# Designing a minibinder for pantoate-activating enzyme

The surface this binder covers on pantoate-activating enzyme, from Gammaproteobacteria, is a largely hydrophobic stretch of beta strands, flanked by helices that carry several arginines and a glutamate. Every structure and outcome here comes from computer prediction rather than laboratory measurement.

The target sequence is: MLIIETLLMLRQEVRRWRQQGKRIALVPTMGNLHEGHLTLVDEARARGDIVIVSIFVNPMQFDRADDLARYPRTLQEDCEKLNRHQVDVVFAPLTC

The 77-residue starting binder is: SVFEKFLKLLKTNKEIKKKPGIPLFIKSKGGPIIIKNKISGDPVIIDKNIPKDEFYDVFFAFLGFSDEEIEKLKKLL

The two are predicted to dock like this:
């Protein structure tokens, strides 16, 4: 499973796969993934050759500094779930 | 909501409709929203609670819009 952190890299990979004739399914999320999100991923898996899940976390949605400090662990847990669901790419732009 | 304005823009804007690769398919009744590129068939499968700023760059880029087109479209939101 590949992790992409910039929009520039995402555009490059998307261009390559489309030029190869691959179908790309995108599932945008806000992280902290649960069964509802994983159901969307399964629908994407059925519809695409490449599955990309994006995880956007806006720092302003954290009310407390300790919630923000826990974000790297939440991202790792989300990535472990996505890997079990056969996601090819996680797009997780850095917000710090 | 800005996301609802975004979906309306995709359905109604003439410059977007000139793009051959952007059909809009919406799955209603509390299910996900699915937007497919008409040429590639590439789907975007959307939960309604998506934040606006970082997503719109990815959404528009994935749908095949240039950076200049994205800037213009974001002004309409």
């Amino acid at each position: 499973m590949l992790i992409i952190e910039t929009l520039l890299m995402l555009r490059q990979e998307v261009r390559r796969w489309r030029q190869q004739g691959k179908r790309i399914a995108l599932v945008p999320t806000m992280g902290n993934l649960h069964e509802g999100h994983l159901t969307l991923v399964d629908e994407a898996r059925a519809r695409g050759d490449i599955v990309i899940v994006s995880i956007f976390v806006n720092p302003m949605q954290f009310d407390r500094a300790d919630d923000l400090a826990r974000y790297p662990r939440t991202l790792q847990e989300d990535c472990e779930k996505l890997n079990r669901h056969q996601v090819d790419v996680v797009f997780a732009p850095l917000t710090c | 909501s800005v996301f609802e304005k975004f979906l309306k823009l995709l359905k109604t804007n003439k410059e977007i409709k000139k793009k051959p690769g952007i059909p809009l398919f919406i799955k209603s009744k509390g299910g996900p929203i699915i937007i497919k590129n008409k040429i590639s068939g590439d789907p975007v499968i959307i939960d309604k609670n998506i934040p606006k700023d970082e997503f719109y760059d990815v959404f528009f880029a994935f749908l095949g819009f240039s950076d200049e087109e994205i800037e213009k479209l974001k002004k309409l939101l």

At the outset, the binder's third strand pairs with the target's backbone at L26, and its third helix lies across target P28, F56 and F91. Binder D42 and D67 form salt bridges with target R18 and R11, respectively. Mutations always refer to the binder, and each candidate is compared with the current lead, initially this starting design.

## 1. S40A and I70L

For predicted binding, is S40A with I70L an upgrade or a downgrade? A downgrade. In the lead, the backbone of binder loop residue S40 hydrogen-bonds to target R23, while I70, in the fourth helix, grazes target R11. The candidate cannot be placed reliably on the target, so its contacts offer no explanation. Both mutations are dropped.

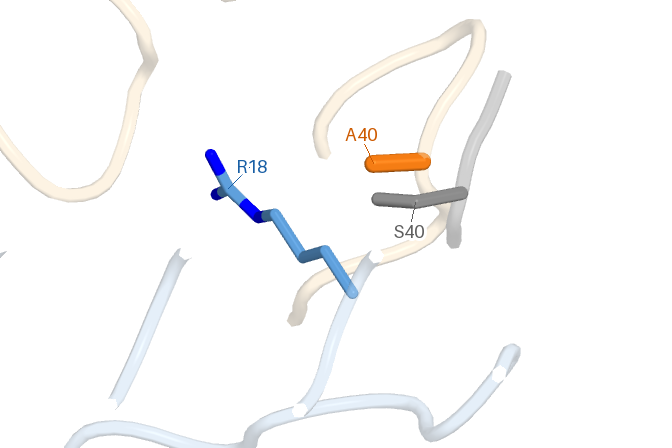
S40A near target R18, with the old side chain gray, the new one orange and the target's residues blue. Dashes in these pictures mark polar contacts in a single prediction; the discussion ignores those that don't recur across predictions.

## 2. F55T and F62A

Could you say whether F55T with F62A favours modelled binding? No, it is unfavourable. Both phenylalanines belong to the binder's third helix, with F55 against target P28 and F56, and F62 against target I24 and L26. Without them, no dependable binding position emerges. Lost hydrophobic bulk may be responsible, though neither mutation can be singled out. The lead stands.

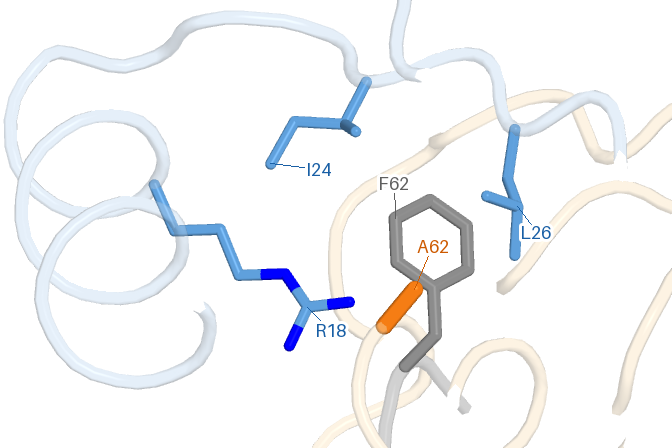
F62A with target R18, I24 and L26.

## 3. G30S and P43V

Are G30S and P43V together deleterious to predicted binding? No, they bring a large gain. Binder loop position 30 has no lasting target contact either way. In the third strand, V43 keeps proline's contact with target A25 and backbone bond to L26, trades contact with R23 for R47, and adds backbone bonding to I24. Binder D42 also leaves target R23.

Proline lacks a backbone NH, so replacing it plausibly completes the strand pairing, although G30S may contribute. This candidate becomes the current lead.

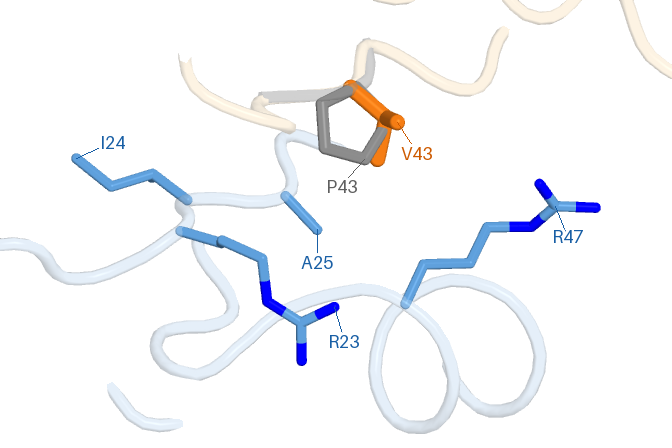
P43V with target R23, I24, A25 and R47.

## 4. F55L and I70R

Does F55L with I70R move computed binding up or down? Far down. Binder L55 touches target P28, as the lead's phenylalanine does, and also F56, while binder F59 reaches P28. However, R70 makes no persistent contact, and binder F65 loses a backbone hydrogen bond to target R11. A positive charge may be unwelcome near that arginine, but the mutations are not separated. Neither is kept.

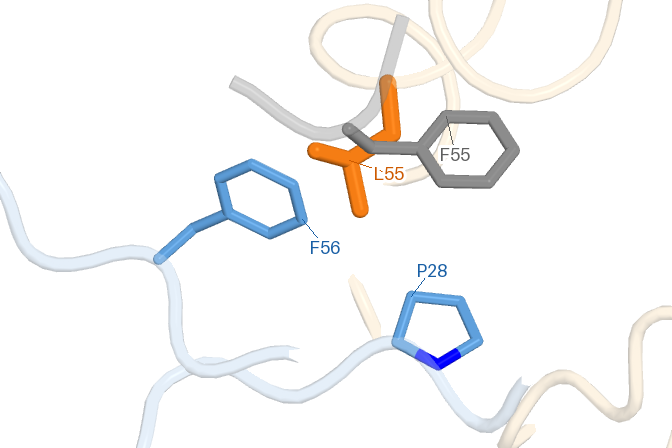
F55L with target P28 and F56.

## 5. S40K

Is S40K a favourable change for predicted binding? No, it is strongly unfavourable. Serine and lysine both only brush target R23, so the contacts do not account for the drop. Repulsion from the target's arginines is one possibility. The lead keeps serine.

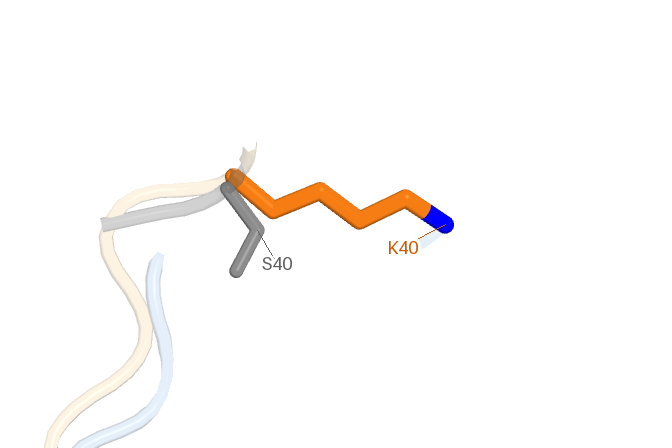
S40K, with no target residue close enough to be drawn.

## 6. I70Q

Is I70Q expected to harm binding? Yes, it is deleterious. Glutamine turns a glancing contact with target R11 into a hydrogen bond, but binder F62 loses touch with target V14. The isoleucine may help seat the binder's helices in a way that an exposed hydrogen bond cannot replace. I70 stays.

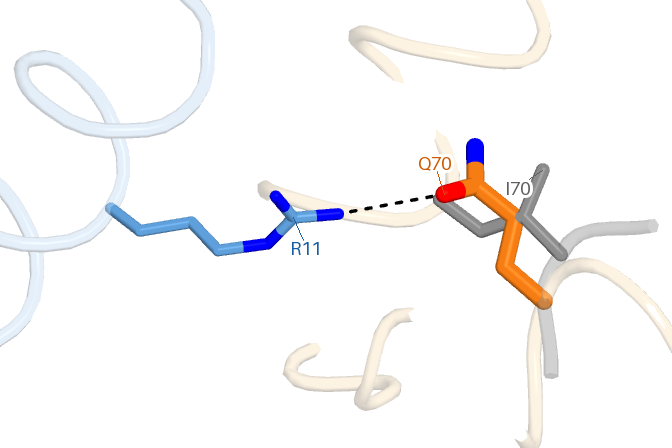
I70Q with target R11.

## 7. I45H and I70W

Is I45H with I70W a predicted upgrade or downgrade? A large downgrade. In the lead's third strand, I45 bonds to the backbone of target L26 and nestles against L40, E43 and A44, while binder I70 skims target R11. The candidate has no trustworthy placement. Either a polar ring at 45 or a bulky one at 70 could be the cause, and both are discarded.

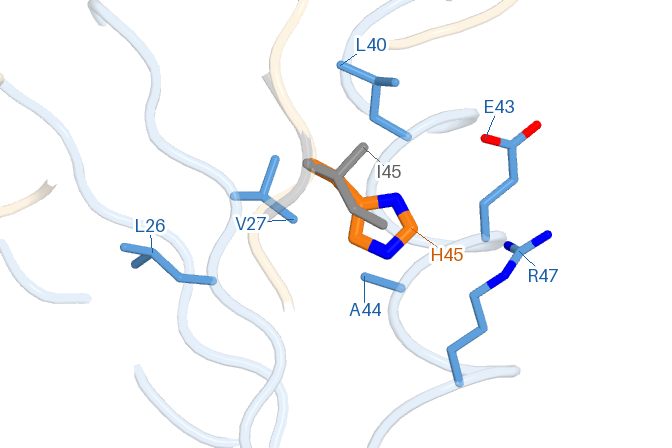
I45H with target L26, V27, L40, E43, A44 and R47.

## 8. P20M and S40N

Would P20M with S40N favour binding in the model? Yes, it is favourable. Position 20, in the binder's second helix, stays off the interface. N40 lightly touches target R18 as well as R23, and binder I34 gains contact with target R47. Neutral, polar asparagine may suit the arginines, or losing proline may ease the helix. Both mutations enter the current lead.

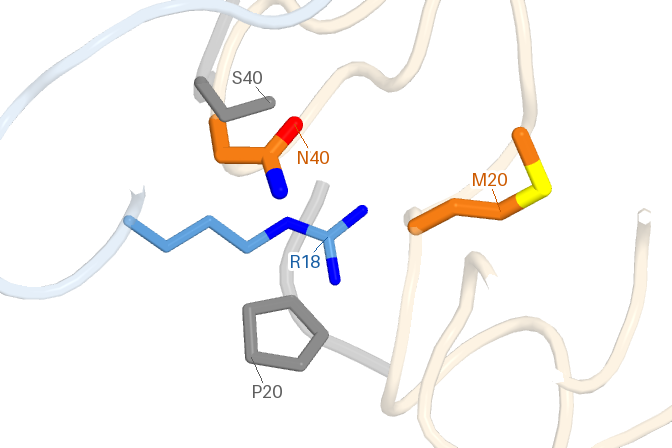
S40N and P20M, with target R18.

## 9. I50V

Is I50V deleterious to computed binding? No, it is neutral. This binder loop residue rests on target P28 with either side chain, although binder P51 loses contact with target M30. The smaller hydrophobe seems sufficient, but with no gain the lead retains I50.

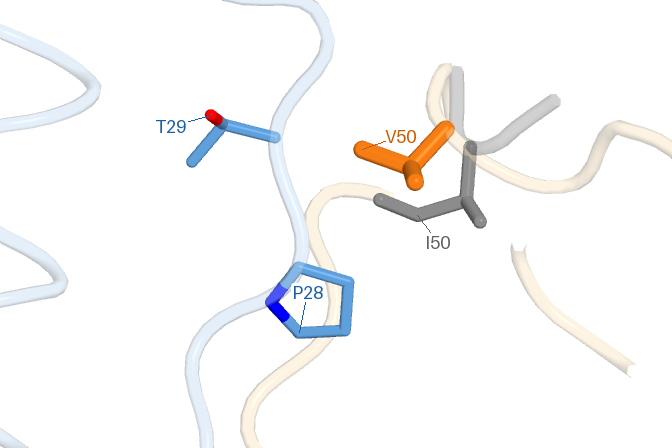
I50V with target P28 and T29.

## 10. F62N

Does F62N raise or lower predicted binding? Neither; it is a sideways move. Asparagine gives up the ring's contacts with target V14, I24 and L26 but preserves the backbone hydrogen bond to R18. The ring therefore appears dispensable here, a caution against blaming F62A alone for candidate 2. The lead is unchanged.

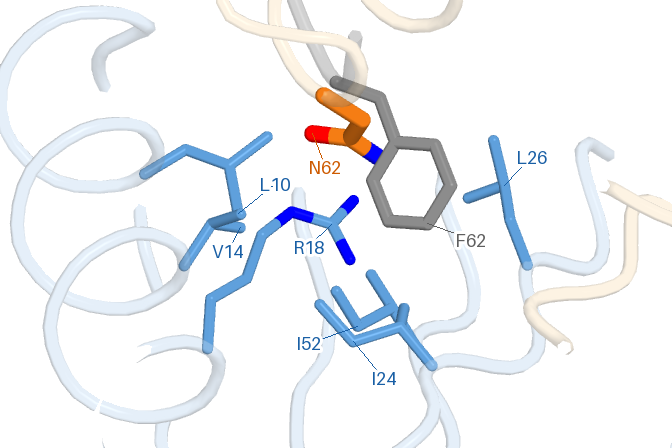
F62N with target L10, V14, R18, I24, L26 and I52.

## 11. V44A and F55Y

Do V44A and F55Y together help modelled binding? No, they are unfavourable. In the binder's third strand, V44 covers target L26 and P28, whereas alanine hardly reaches L26. Binder Y55 keeps target P28 and adds F56, while binder F62 slips off target V14. Thinner hydrophobic coverage at 44 is a plausible cause, though tyrosine may share responsibility. The pair is set aside.

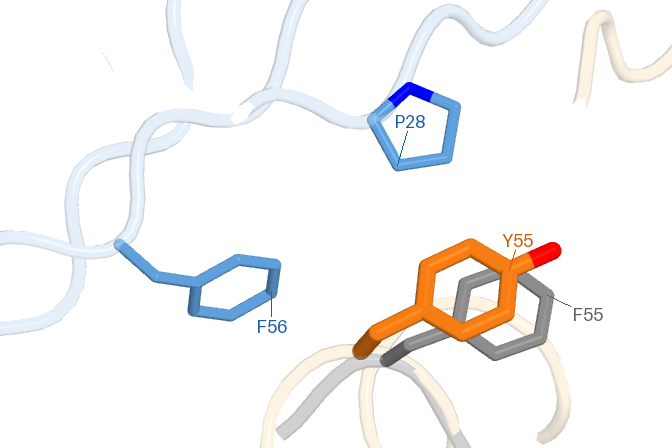
F55Y with target P28 and F56.

## 12. I34R

Is I34R predicted to damage binding? No, it is neutral. In the binder's second strand, isoleucine leans on target R47. Arginine instead lies against target E43 and forms a salt bridge with it, but brings its positive charge near R47. Attraction and repulsion may cancel, and I34 remains.

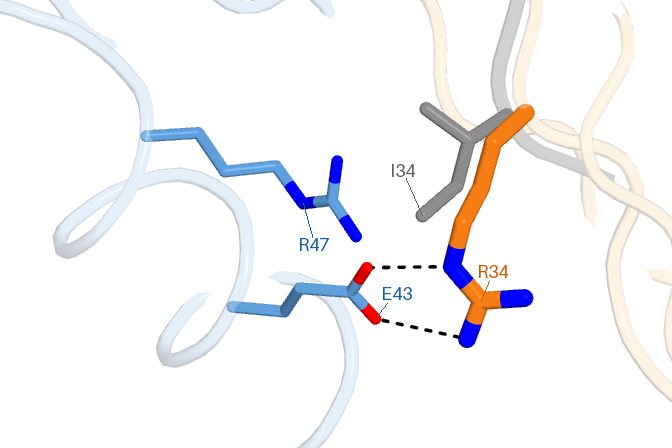
I34R with target E43 and R47.

## 13. I26P and V43F

For computed binding, is I26P with V43F a step forward or back? Neither. Binder position 26, in the first strand, loses a faint contact with target R47. F43 preserves valine's backbone bonds to target I24 and L26 and its contacts with A25 and R47. Contact with target M30 passes from binder P51 to I50. This fits the idea that backbone pairing matters more than side-chain size at 43. Neither mutation is adopted.

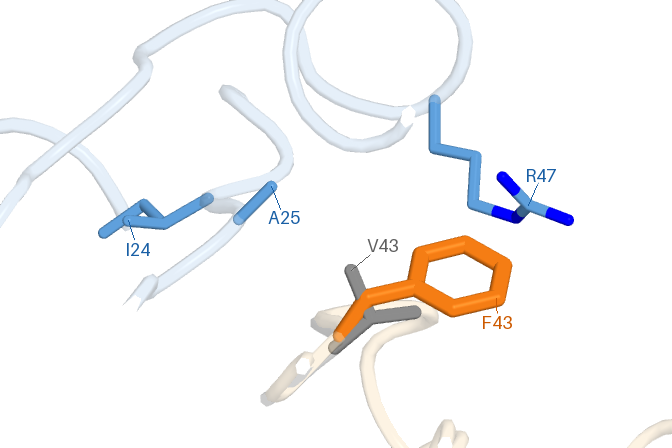
V43F with target I24, A25 and R47.

## 14. G41D and V44I

Are G41D and V44I favourable for predicted binding? They neither help nor harm. In the binder's third strand, D41 meets target R23 more fully than glycine does, though without a salt bridge. I44 covers target L26 and P28 just as valine does, suggesting that either branched hydrophobe fits. The lead stays as it is.

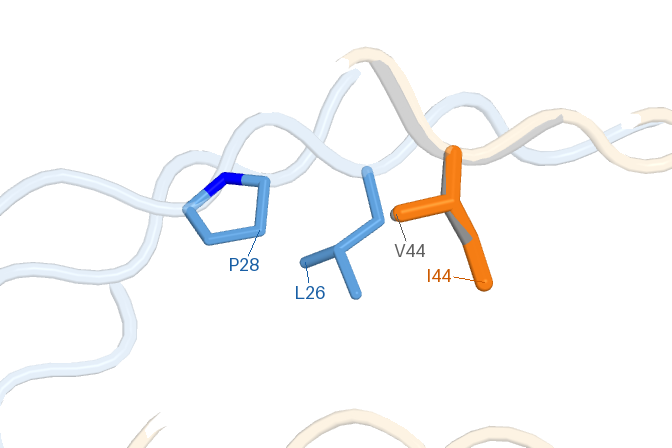
V44I with target L26 and P28.

## 15. L9F and I26L

Does L9F with I26L hurt modelled binding? No, it is neutral. Position 9, in the binder's first helix, makes no regular target contact with either residue, and leucine at binder position 26 gives up only a marginal touch on target R47. Both sites seem peripheral, and neither mutation is carried forward.

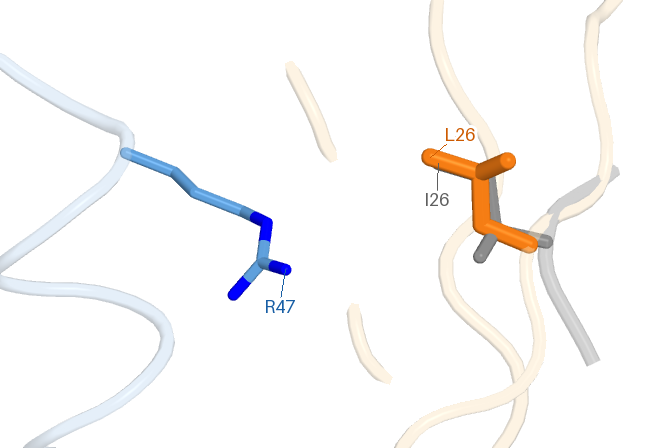
I26L with target R47.

## 16. I45R

Is I45R an upgrade or a downgrade in predicted binding? A downgrade. Arginine keeps the backbone bond to target L26 and contact with A44, and forms a salt bridge with E43. Yet it leaves target L40 and puts positive charge beside R47, which binder I34 no longer touches. This site appears to prefer an aliphatic side chain, consistent with candidate 7. I45 stays.

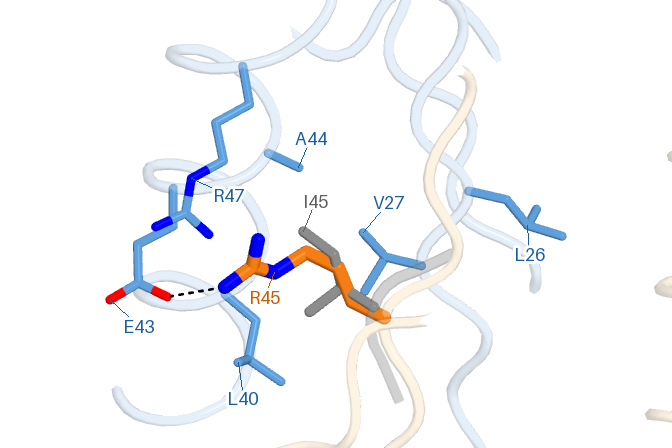
I45R with target L26, V27, L40, E43, A44 and R47.

## 17. I26V

Is I26V expected to favour binding? It makes little difference. Valine loses the slight contact with target R47, and binder I34 also parts from that arginine, so neither contact seems essential. The lead keeps I26.

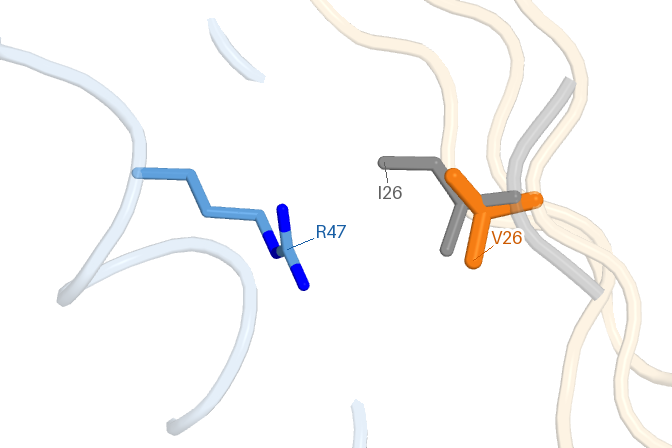
I26V with target R47.

## 18. P32A

Is P32A deleterious to predicted binding? No, it is advantageous. In the binder's second strand, proline presses against target L40, which alanine only grazes. Meanwhile, binder S28 and S30 both gain hydrogen bonds to target E43. Removing the rigid ring may let the neighbouring loop settle toward the glutamate. This candidate becomes the current lead.

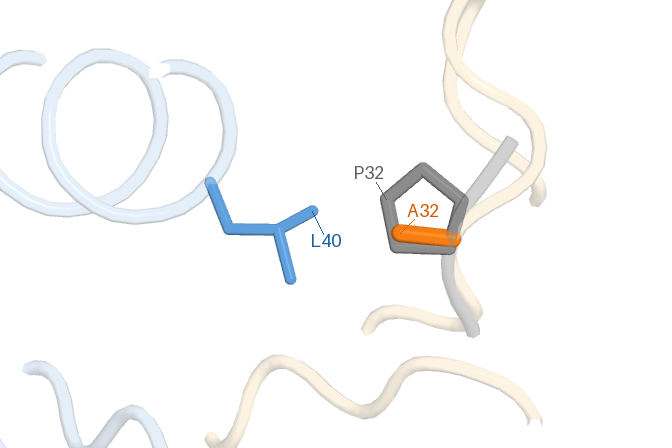
P32A with target L40.

## What this target wants from a binder

The best design overall is candidate 18, carrying P20M, G30S, P32A, S40N and P43V. Its interface is confidently modelled, and its predicted binding is far better than that of the starting design.

The final sequence is: SVFEKFLKLLKTNKEIKKKMGIPLFIKSKSGAIIIKNKINGDVVIIDKNIPKDEFYDVFFAFLGFSDEEIEKLKKLL

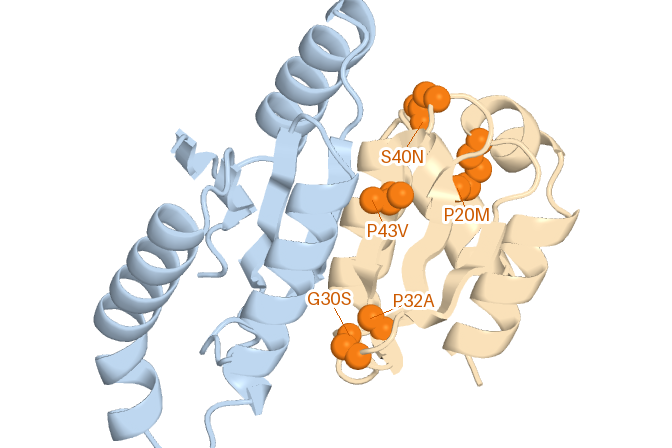
The final complex, with the target pale blue, the binder pale orange and side chains that differ from the start shown as orange spheres.

The predictions favour a binder strand that pairs with target I24 and L26, with a backbone NH available at binder position 43. They favour valine or isoleucine at 44, over target L26 and P28, and isoleucine at 45, against target L40 and A44. Binder F55 and V58 extend the hydrophobic cover across target P28, F56 and F91, while position 62 tolerates asparagine.

Around that core, binder D42 and D67 pair with target R18 and R11, though neither aspartate is varied here. Alanine at binder position 32 is preferred to proline, with binder S28 and S30 bonding to target E43. Serine or asparagine suits binder position 40, and no candidate replacing binder I70 matches its lead.

The predictions argue against lysine at binder position 40 and arginine at 45. Less certainly, because those mutations come in pairs, they discourage shrinking 44 or replacing F55. A new salt bridge or hydrogen bond is not enough to improve predicted binding, particularly when it costs hydrophobic contact or places positive charge beside a target arginine.